# Variants of a nanobody against a bacterial YdhG-like domain-containing protein

The target, a YdhG-like domain-containing protein: MPAAMREPYATPQVAAAFSAFPDAARERLLAARTLILDVARRTEGVGAIEETLKWGQPSYATPETGSGSPIRLGIPKSDQFDWALFVHCQTELTRRFAAHYPDVFTFESARALLFRADEAIPEDALRHCIAMALTYHLRR

The starting nanobody: QLQLVESGGGLVQAGGSMRLSCAASRNIGYIYMGWHRQAPGKQRELVAKIYFRYTDYADSVKGRFTISRDNTKNTVYLQMNSLKVEDTAVYYCAAFEFEKLEWYWGQGTQVTVSS

The two are predicted to dock like this:
Amino acid sequence: MPAAMREPYATPQVAAAFSAFPDAARERLLAARTLILDVARRTEGVGAIEETLKWGQPSYATPETGSGSPIRLGIPKSDQFDWALFVHCQTELTRRFAAHYPDVFTFESARALLFRADEAIPEDALRHCIAMALTYHLRR
Amino acid sequence: QLQLVESGGGLVQAGGSMRLSCAASRNIGYIYMGWHRQAPGKQRELVAKIYFRYTDYADSVKGRFTISRDNTKNTVYLQMNSLKVEDTAVYYCAAFEFEKLEWYWGQGTQVTVSS
Repeated sequence: MPAAMREPYATPQVAAAFSAFPDAARERLLAARTLILDVARRTEGVGAIEETLKWGQPSYATPETGSGSPIRLGIPKSDQFDWALFVHCQTELTRRFAAHYPDVFTFESARALLFRADEAIPEDALRHCIAMALTYHLRR
Repeated sequence: QLQLVESGGGLVQAGGSMRLSCAASRNIGYIYMGWHRQAPGKQRELVAKIYFRYTDYADSVKGRFTISRDNTKNTVYLQMNSLKVEDTAVYYCAAFEFEKLEWYWGQGTQVTVSS
């Protein structure tokens, strides 16, 4: 694969936000972005992903279908972790993540999965969590 | 609209210390912030920057200056120690808003270091 082959950012604003992240966090956040976009394409009912900024952080929503609850990528408050995947704190998502993966993730309240840059992304588990978020409103 | 107001500048003897403050008109927890300075006859230069917990400094001030932030007060600080005459400048607080790709600047505060 050619180096740096990645999907275009939706806007220059999103590109600027990714370039502002510290290097190690940026590499992981870009990997997480790839997972979000890939899961969205492969998951029935999700439709087009909308990539924007919320509070200066990349945000991924499903406005075409209304299927999911938004995901944000960014830097956590904790100084022991390097990057985070945020979900809406009023959803049951973090509880569902913990139920499926009791020893895989570290959480910040009901709103975030926390990660260290020196650890490998648990790709299969994270893909499933992303799918749960992007289909949150489809499971009734 | 983000507004930035600097304070804390003034006259100080070489070797002394001073703390600048920058009060923002709204929440700065997600905003890329920095201090710049402009000495007479020179271009404005970045002195220090902060984004979340990450900081960086111009080589000329490393080890002497510290940028910090208090999100409960929407305020960014620049602690300046071991001041030199060469640090004499107008110091500007700056913020970058990613949603608009725009820089916001304060009016500046004069720092004068006397020998």

None of these binders was made or assayed; all structures and binding effects are predictions.

1. The first mutant combined Y32I in CDR1 with F52P in CDR2. In the starting nanobody, the initial working design, Tyr32 lay against target Ala20, and Phe52 against target Gln57 and Ile75. What followed for predicted binding was impairment, and neither change was kept. The mutant could not be placed reliably on the target. Proline removes an aromatic surface and constrains the backbone, which may have mattered, but this pair alone could not assign the blame.

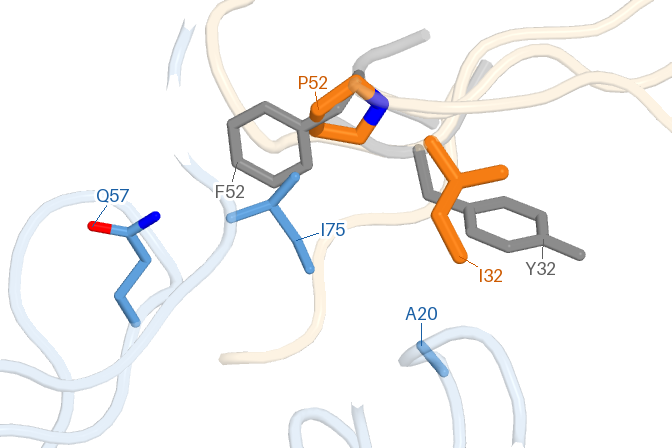
F52P and Y32I overlaid on the earlier pose, with old side chains gray, new ones orange, and target Ala20, Gln57 and Ile75 blue. These views use one predicted model apiece and draw its polar contacts as dashes; only those that persist from model to model count as bonds in the text.

2. R53K in CDR2 was paired with F98W in CDR3. Binder Arg53 had hydrogen-bonded to the target backbone at Pro76 and Phe81, touched Asp79 and formed a salt bridge with Asp82. Binder Phe98 had covered Ala16, Ala17 and Ala20 on a target helix. Modelled binding was worse than that of the working design, and the pair was dropped. No dependable structure emerged. Lysine may have lacked arginine's spread of hydrogen-bond donors, or tryptophan may have been too bulky.

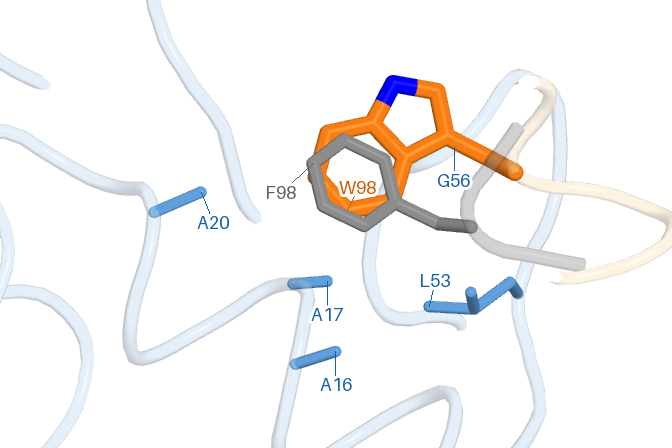
F98W overlaid on the earlier pose, beside target Ala16, Ala17, Ala20, Leu53 and Gly56.

3. G29E altered a CDR1 glycine with no lasting target contact, while F52Y added a hydroxyl to the ring beside target Gln57 and Ile75. The prediction was that binding would probably be improved, and this mutant became the working design. Binder Glu29 formed a salt bridge with target Lys77, and Tyr52 hydrogen-bonded to target Gln57 while still touching Ile75. Together these gains apparently outweighed the loss of the bridge between binder Arg53 and target Asp82.

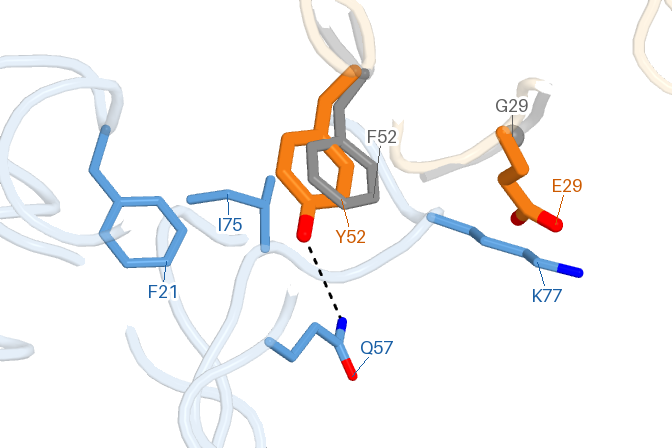
F52Y and G29E with target Phe21, Gln57, Ile75 and Lys77.

4. F98Q and E99H replaced neighbours in CDR3. Phe98 had rested on the target's helical alanines, and Glu99 had hydrogen-bonded to the backbone of target Gly56. With these changes, engagement of the target was expected to be severely impaired, and both were discarded. The binding geometry was uncertain. A polar amide probably suited the alanine methyl groups poorly, and histidine may have forfeited the backbone bond.

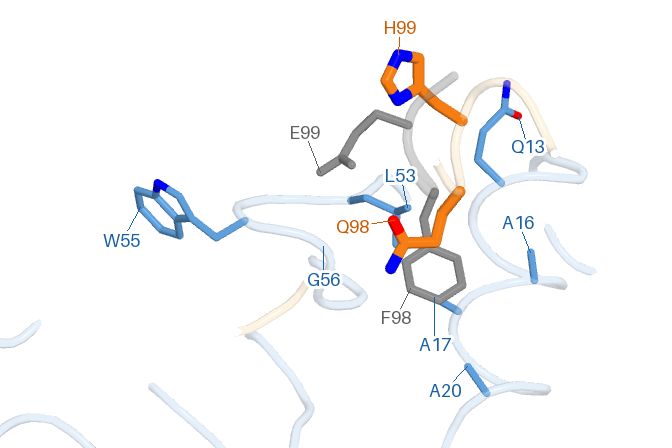
F98Q and E99H overlaid on the earlier pose, near target Ala16, Ala17, Ala20, Leu53 and Gly56.

5. Y52F removed the hydroxyl from the tyrosine that met target Gln57 and Ile75, and E102Q neutralized a CDR3 residue without a regular target partner. Predicted affinity rose relative to the working design, and both changes were carried forward. Binder Phe52 stayed against target Ile75 but lacked the hydrogen bond, while Gln102 made no persistent contact. The contacts did not explain the gain.

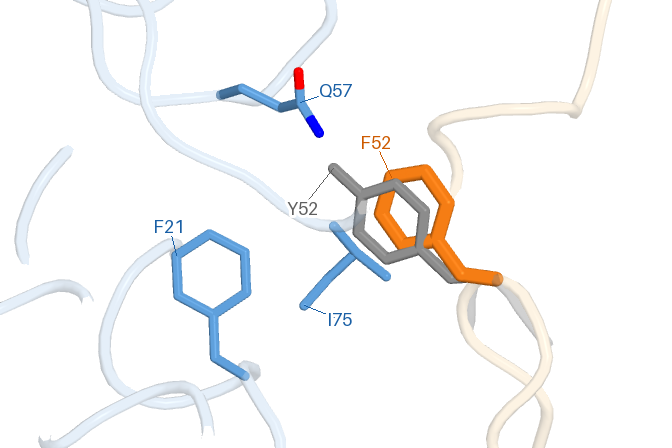
Y52F with target Phe21, Gln57 and Ile75.

6. F98M put a flexible thioether in place of the ring lying over target Ala16, Ala17 and Ala20. According to the prediction, it made the binder worse at holding the target, so Phe98 stayed. Binder Met98 reached the same alanines. Nonpolar character alone therefore seemed insufficient: a flat, rigid ring probably covered this surface better and lost less freedom on binding.

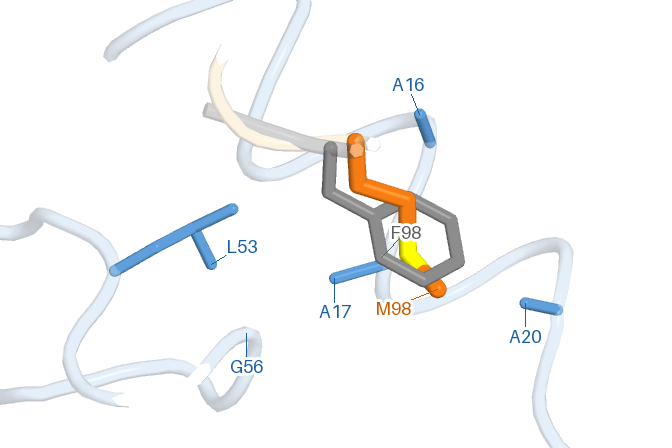
F98M with target Ala16, Ala17, Ala20, Leu53 and Gly56.

7. F52Y was made alone, on the CDR2 ring that touched target Ile75. Computed binding was far worse than that of the working design, which kept Phe52. There was no trustworthy model of the complex to show why. Tyrosine had been accommodated in mutant 3, so a simple lack of room was unlikely. The result hinted that G29E had supplied that earlier gain, although the two mutants differed at binder position 102.

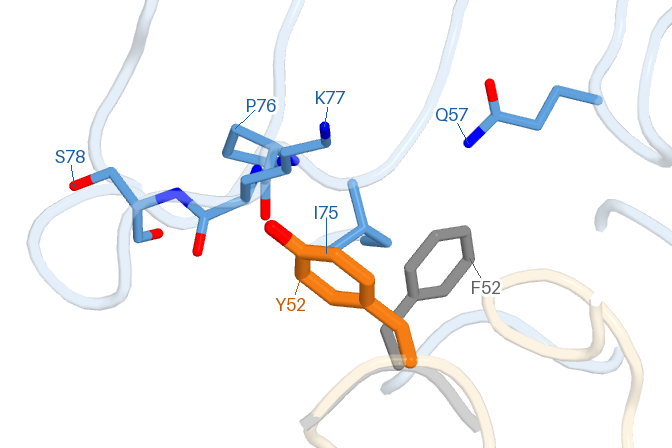
F52Y overlaid on the earlier pose, beside target Gln57 and Ile75 through Ser78.

8. Y32W and R53W placed tryptophan in both CDR1 and CDR2. Tyr32 had touched target Ala20, while Arg53 had engaged target Asp79, the Phe81 backbone and the charge of Asp82. The model indicated that binding would probably be badly compromised, and the mutant was set aside. Its position on the target was unresolved. Tryptophan cannot supply a positive charge for the aspartates, a plausible cause, though extra bulk at binder position 32 may have contributed.

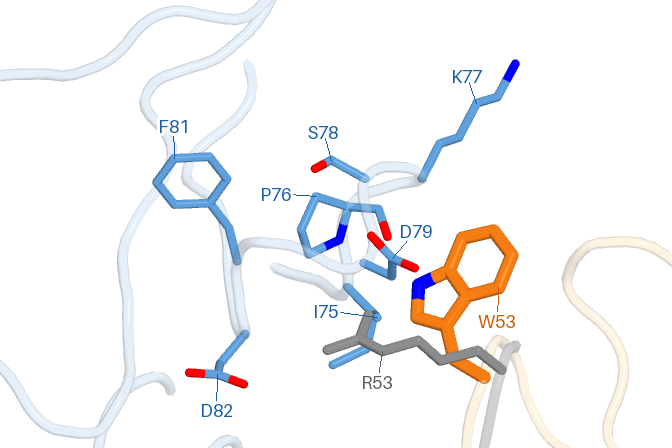
R53W overlaid on the earlier pose, near target Pro76, Ser78, Asp79, Phe81 and Asp82.

9. Y32I, this time alone, exchanged the CDR1 ring against target Ala20 for a smaller, branched side chain. Engagement of the target was predicted to be enhanced, and Ile32 entered the working design. The isoleucine only grazed target Ala20, so added contact was not the explanation; it may instead have helped neighbouring binder loops settle. The result pointed to proline as the likelier liability in mutant 1, albeit in a different background.

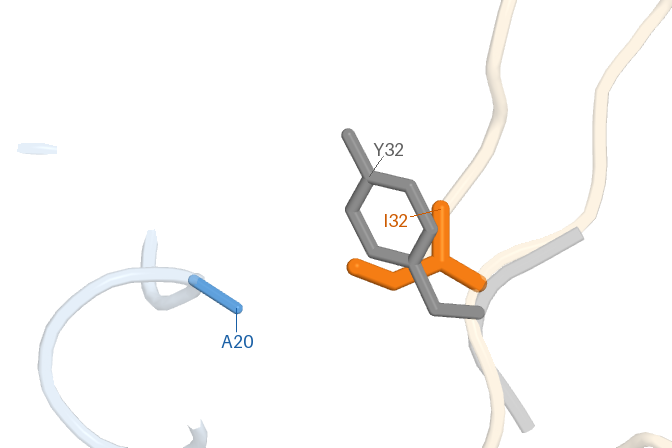
Y32I with target Ala20.

10. F98Y added a hydroxyl to the CDR3 ring covering target Ala16, Ala17 and Ala20. Predicted affinity fell steeply relative to the working design, and the change was rejected. The new contacts could not be assigned with confidence. Because only the hydroxyl differed, a reasonable inference was that it crowded the site or was shielded from water without finding a hydrogen-bond partner.

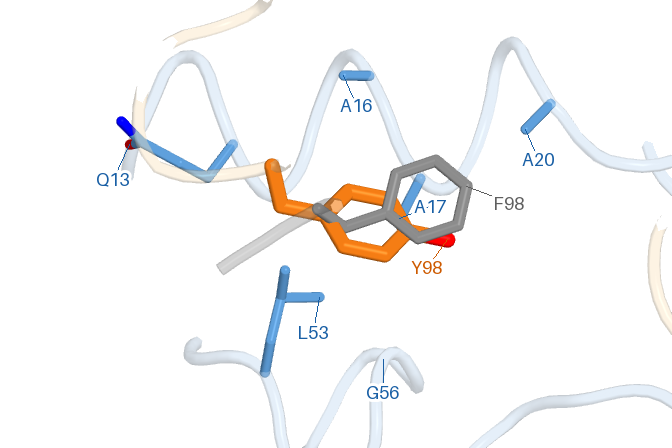
F98Y with target Gln13, Ala16, Ala17, Ala20, Leu53 and Gly56.

11. F98H substituted an imidazole for the same phenyl ring on the target's alanine patch. According to the prediction, the binder became much worse at holding the target, and Phe98 was again retained. No reliable arrangement was found. Histidine is aromatic but smaller and more polar, which suggested that the patch needed phenylalanine's size, shape and hydrophobicity together.

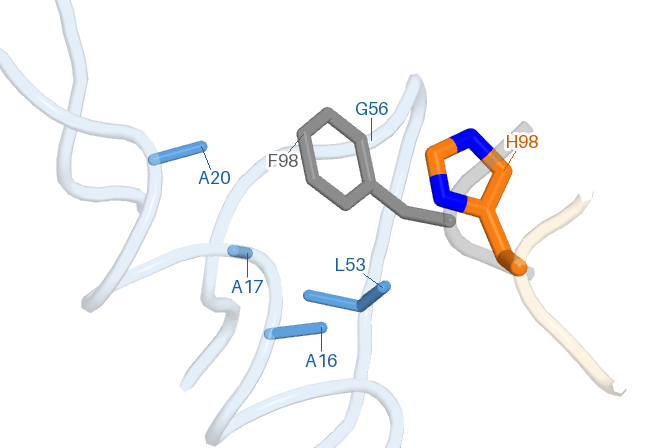
F98H overlaid on the earlier pose, beside target Ala16, Ala17, Ala20, Leu53 and Gly56.

12. I31F enlarged a CDR1 residue that had no sustained contact with the target. What followed for modelled binding was enhancement, and the mutant became the working design. Phe31 likewise found no steady partner on the target, but binder Glu99 gained a hydrogen bond to the backbone of target Trp55. The benefit was probably indirect, perhaps through packing within the nanobody that adjusted CDR3.

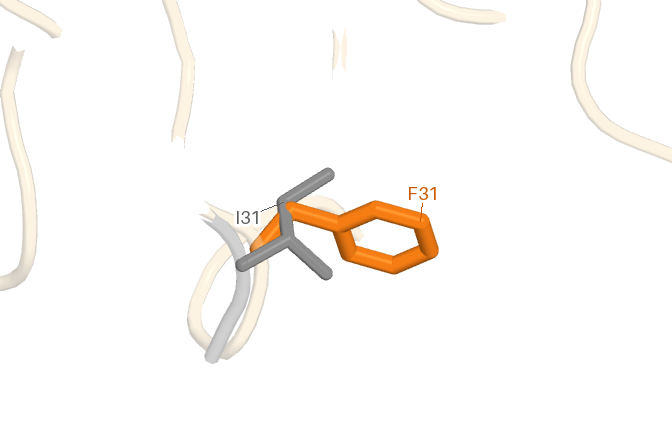
I31F, with no target residue near enough to be drawn.

13. F52Q and D56T both lay in CDR2, where Phe52 had leaned on target Ile75 and Asp56 had made no consistent target contact. Predicted binding was weaker than that of the working design, and neither was adopted. Binder Gln52 still touched target Ile75, but Arg53 lost its salt bridge to target Asp82, and Glu99 its bond to the backbone of target Trp55. Glutamine may have been a poorer partner for the nonpolar isoleucine, although an effect of D56T could not be excluded.

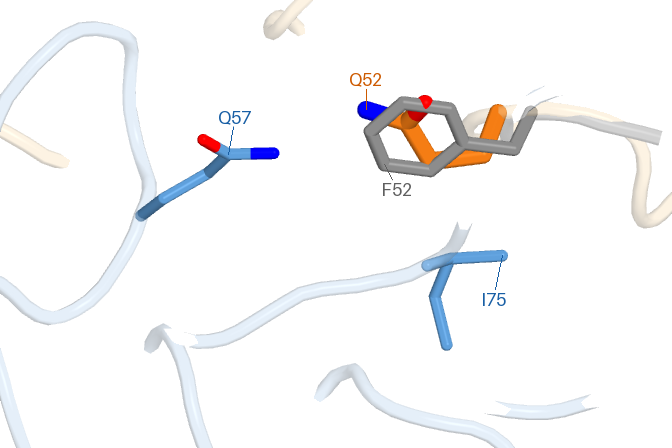
F52Q with target Gln57 and Ile75.

14. E99N shortened and neutralized the CDR3 residue that lay against target Leu53 and hydrogen-bonded to the target backbone at Trp55 and Gly56. The calculation suggested that binding would be compromised, so Glu99 remained. Binder Asn99 merely brushed target Gln13, Leu53 and Gly56, without the hydrogen bonds. Glutamate's reach, and perhaps its strongly accepting carboxylate, appeared necessary to engage this stretch of backbone.

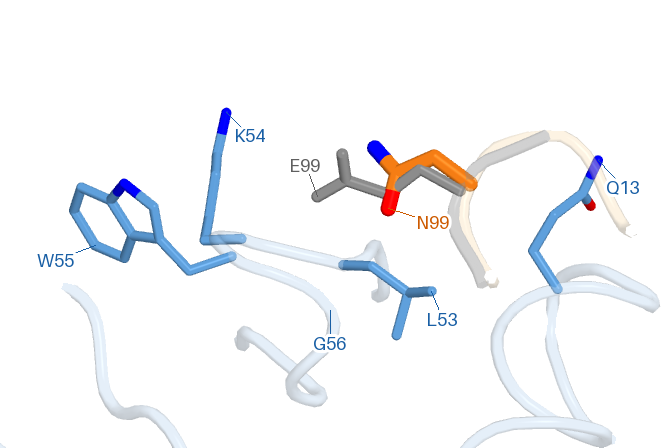
E99N with target Gln13 and Leu53 through Gly56.

15. E99L and L101N reversed the polar and nonpolar character of two CDR3 positions. Glu99 had engaged target Leu53, Trp55 and Gly56, and Leu101 had rested on target Pro12 and Gln13. Engagement of the target was expected to be greatly impaired, and the working design stood. The complex could not be modelled convincingly. A leucine side chain cannot accept hydrogen bonds, and asparagine offers little nonpolar surface to a proline ring, so either change could have been responsible.

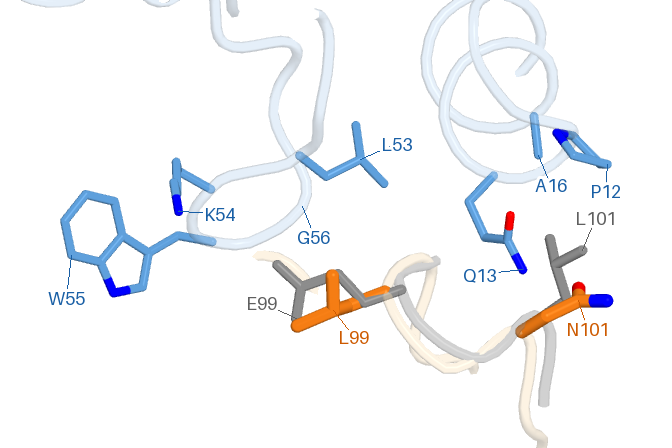
E99L and L101N with target Pro12, Gln13, Ala16 and Leu53 through Gly56.

16. F52Y was combined with Q102R. Binder Phe52 had contacted target Ile75, whereas Gln102 had no stable partner across the interface. Predicted affinity stayed about level, and the working design was left as it was. Tyr52 hydrogen-bonded to target Gln57 and still touched Ile75, while binder Arg102 made no lasting contact. The contrast with mutant 7 suggested that tolerance of tyrosine depended on the surrounding binder sequence, here different at positions 31, 32 and 102.

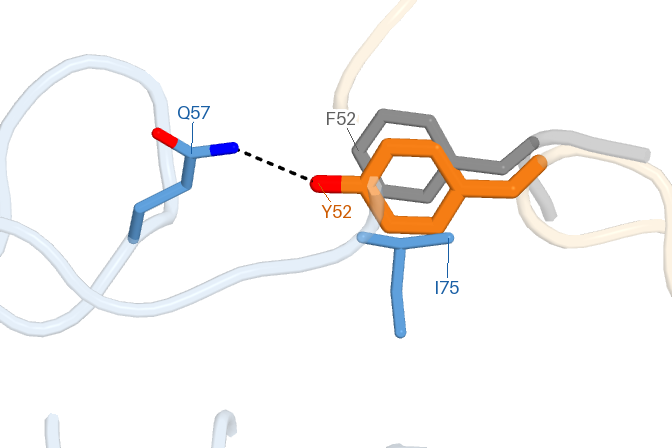
F52Y with target Gln57 and Ile75.

The best design overall was mutant 12, which carried G29E, I31F, Y32I and E102Q. It was predicted to bind far better than the starting nanobody, and its interface was modelled with confidence.

Its sequence: QLQLVESGGGLVQAGGSMRLSCAASRNIEYFIMGWHRQAPGKQRELVAKIYFRYTDYADSVKGRFTISRDNTKNTVYLQMNSLKVEDTAVYYCAAFEFEKLQWYWGQGTQVTVSS

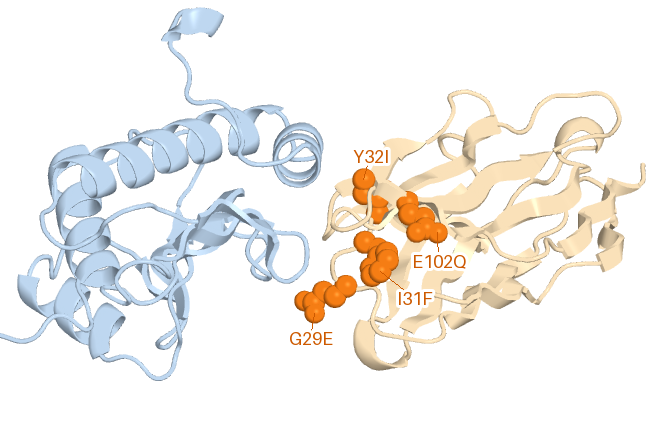
The whole final complex, with the target pale blue, the binder pale orange, and side chains that differ from the start as orange spheres.

Against this target, the predictions favored nonpolar contacts combined with well-placed charges. In CDR3, they favored Phe98 on the target's helical Ala16, Ala17 and Ala20, and Glu99 reaching the target backbone at Trp55 and Gly56. Leu101 supplied a nonpolar side chain for target Pro12 and Gln13. In CDR2, they favored Phe52 against target Ile75, and Arg53 pairing with target Asp82, touching Asp79 and bonding to the backbone of Ser78 and Phe81. In CDR1, Glu29 complemented target Lys77. The evidence for binder positions 29, 53 and 101 came only from paired changes. Binder Tyr30 (on target Trp55 and Gln57), Tyr51 (on target Ala20) and Tyr54 (on target Pro22) completed the interface but were never varied. Outside the main contacts, the predictions preferred binder Phe31 and Ile32, probably for indirect reasons.

The predictions disfavored every replacement tried for binder Phe98, especially polar ones, as well as a shorter, neutral residue at position 99. Mutants that gave up Arg53 or Leu101, or put proline or glutamine at position 52, also lost predicted affinity. Tyrosine at 52 was a less dependable choice than phenylalanine, even though it could add a hydrogen bond.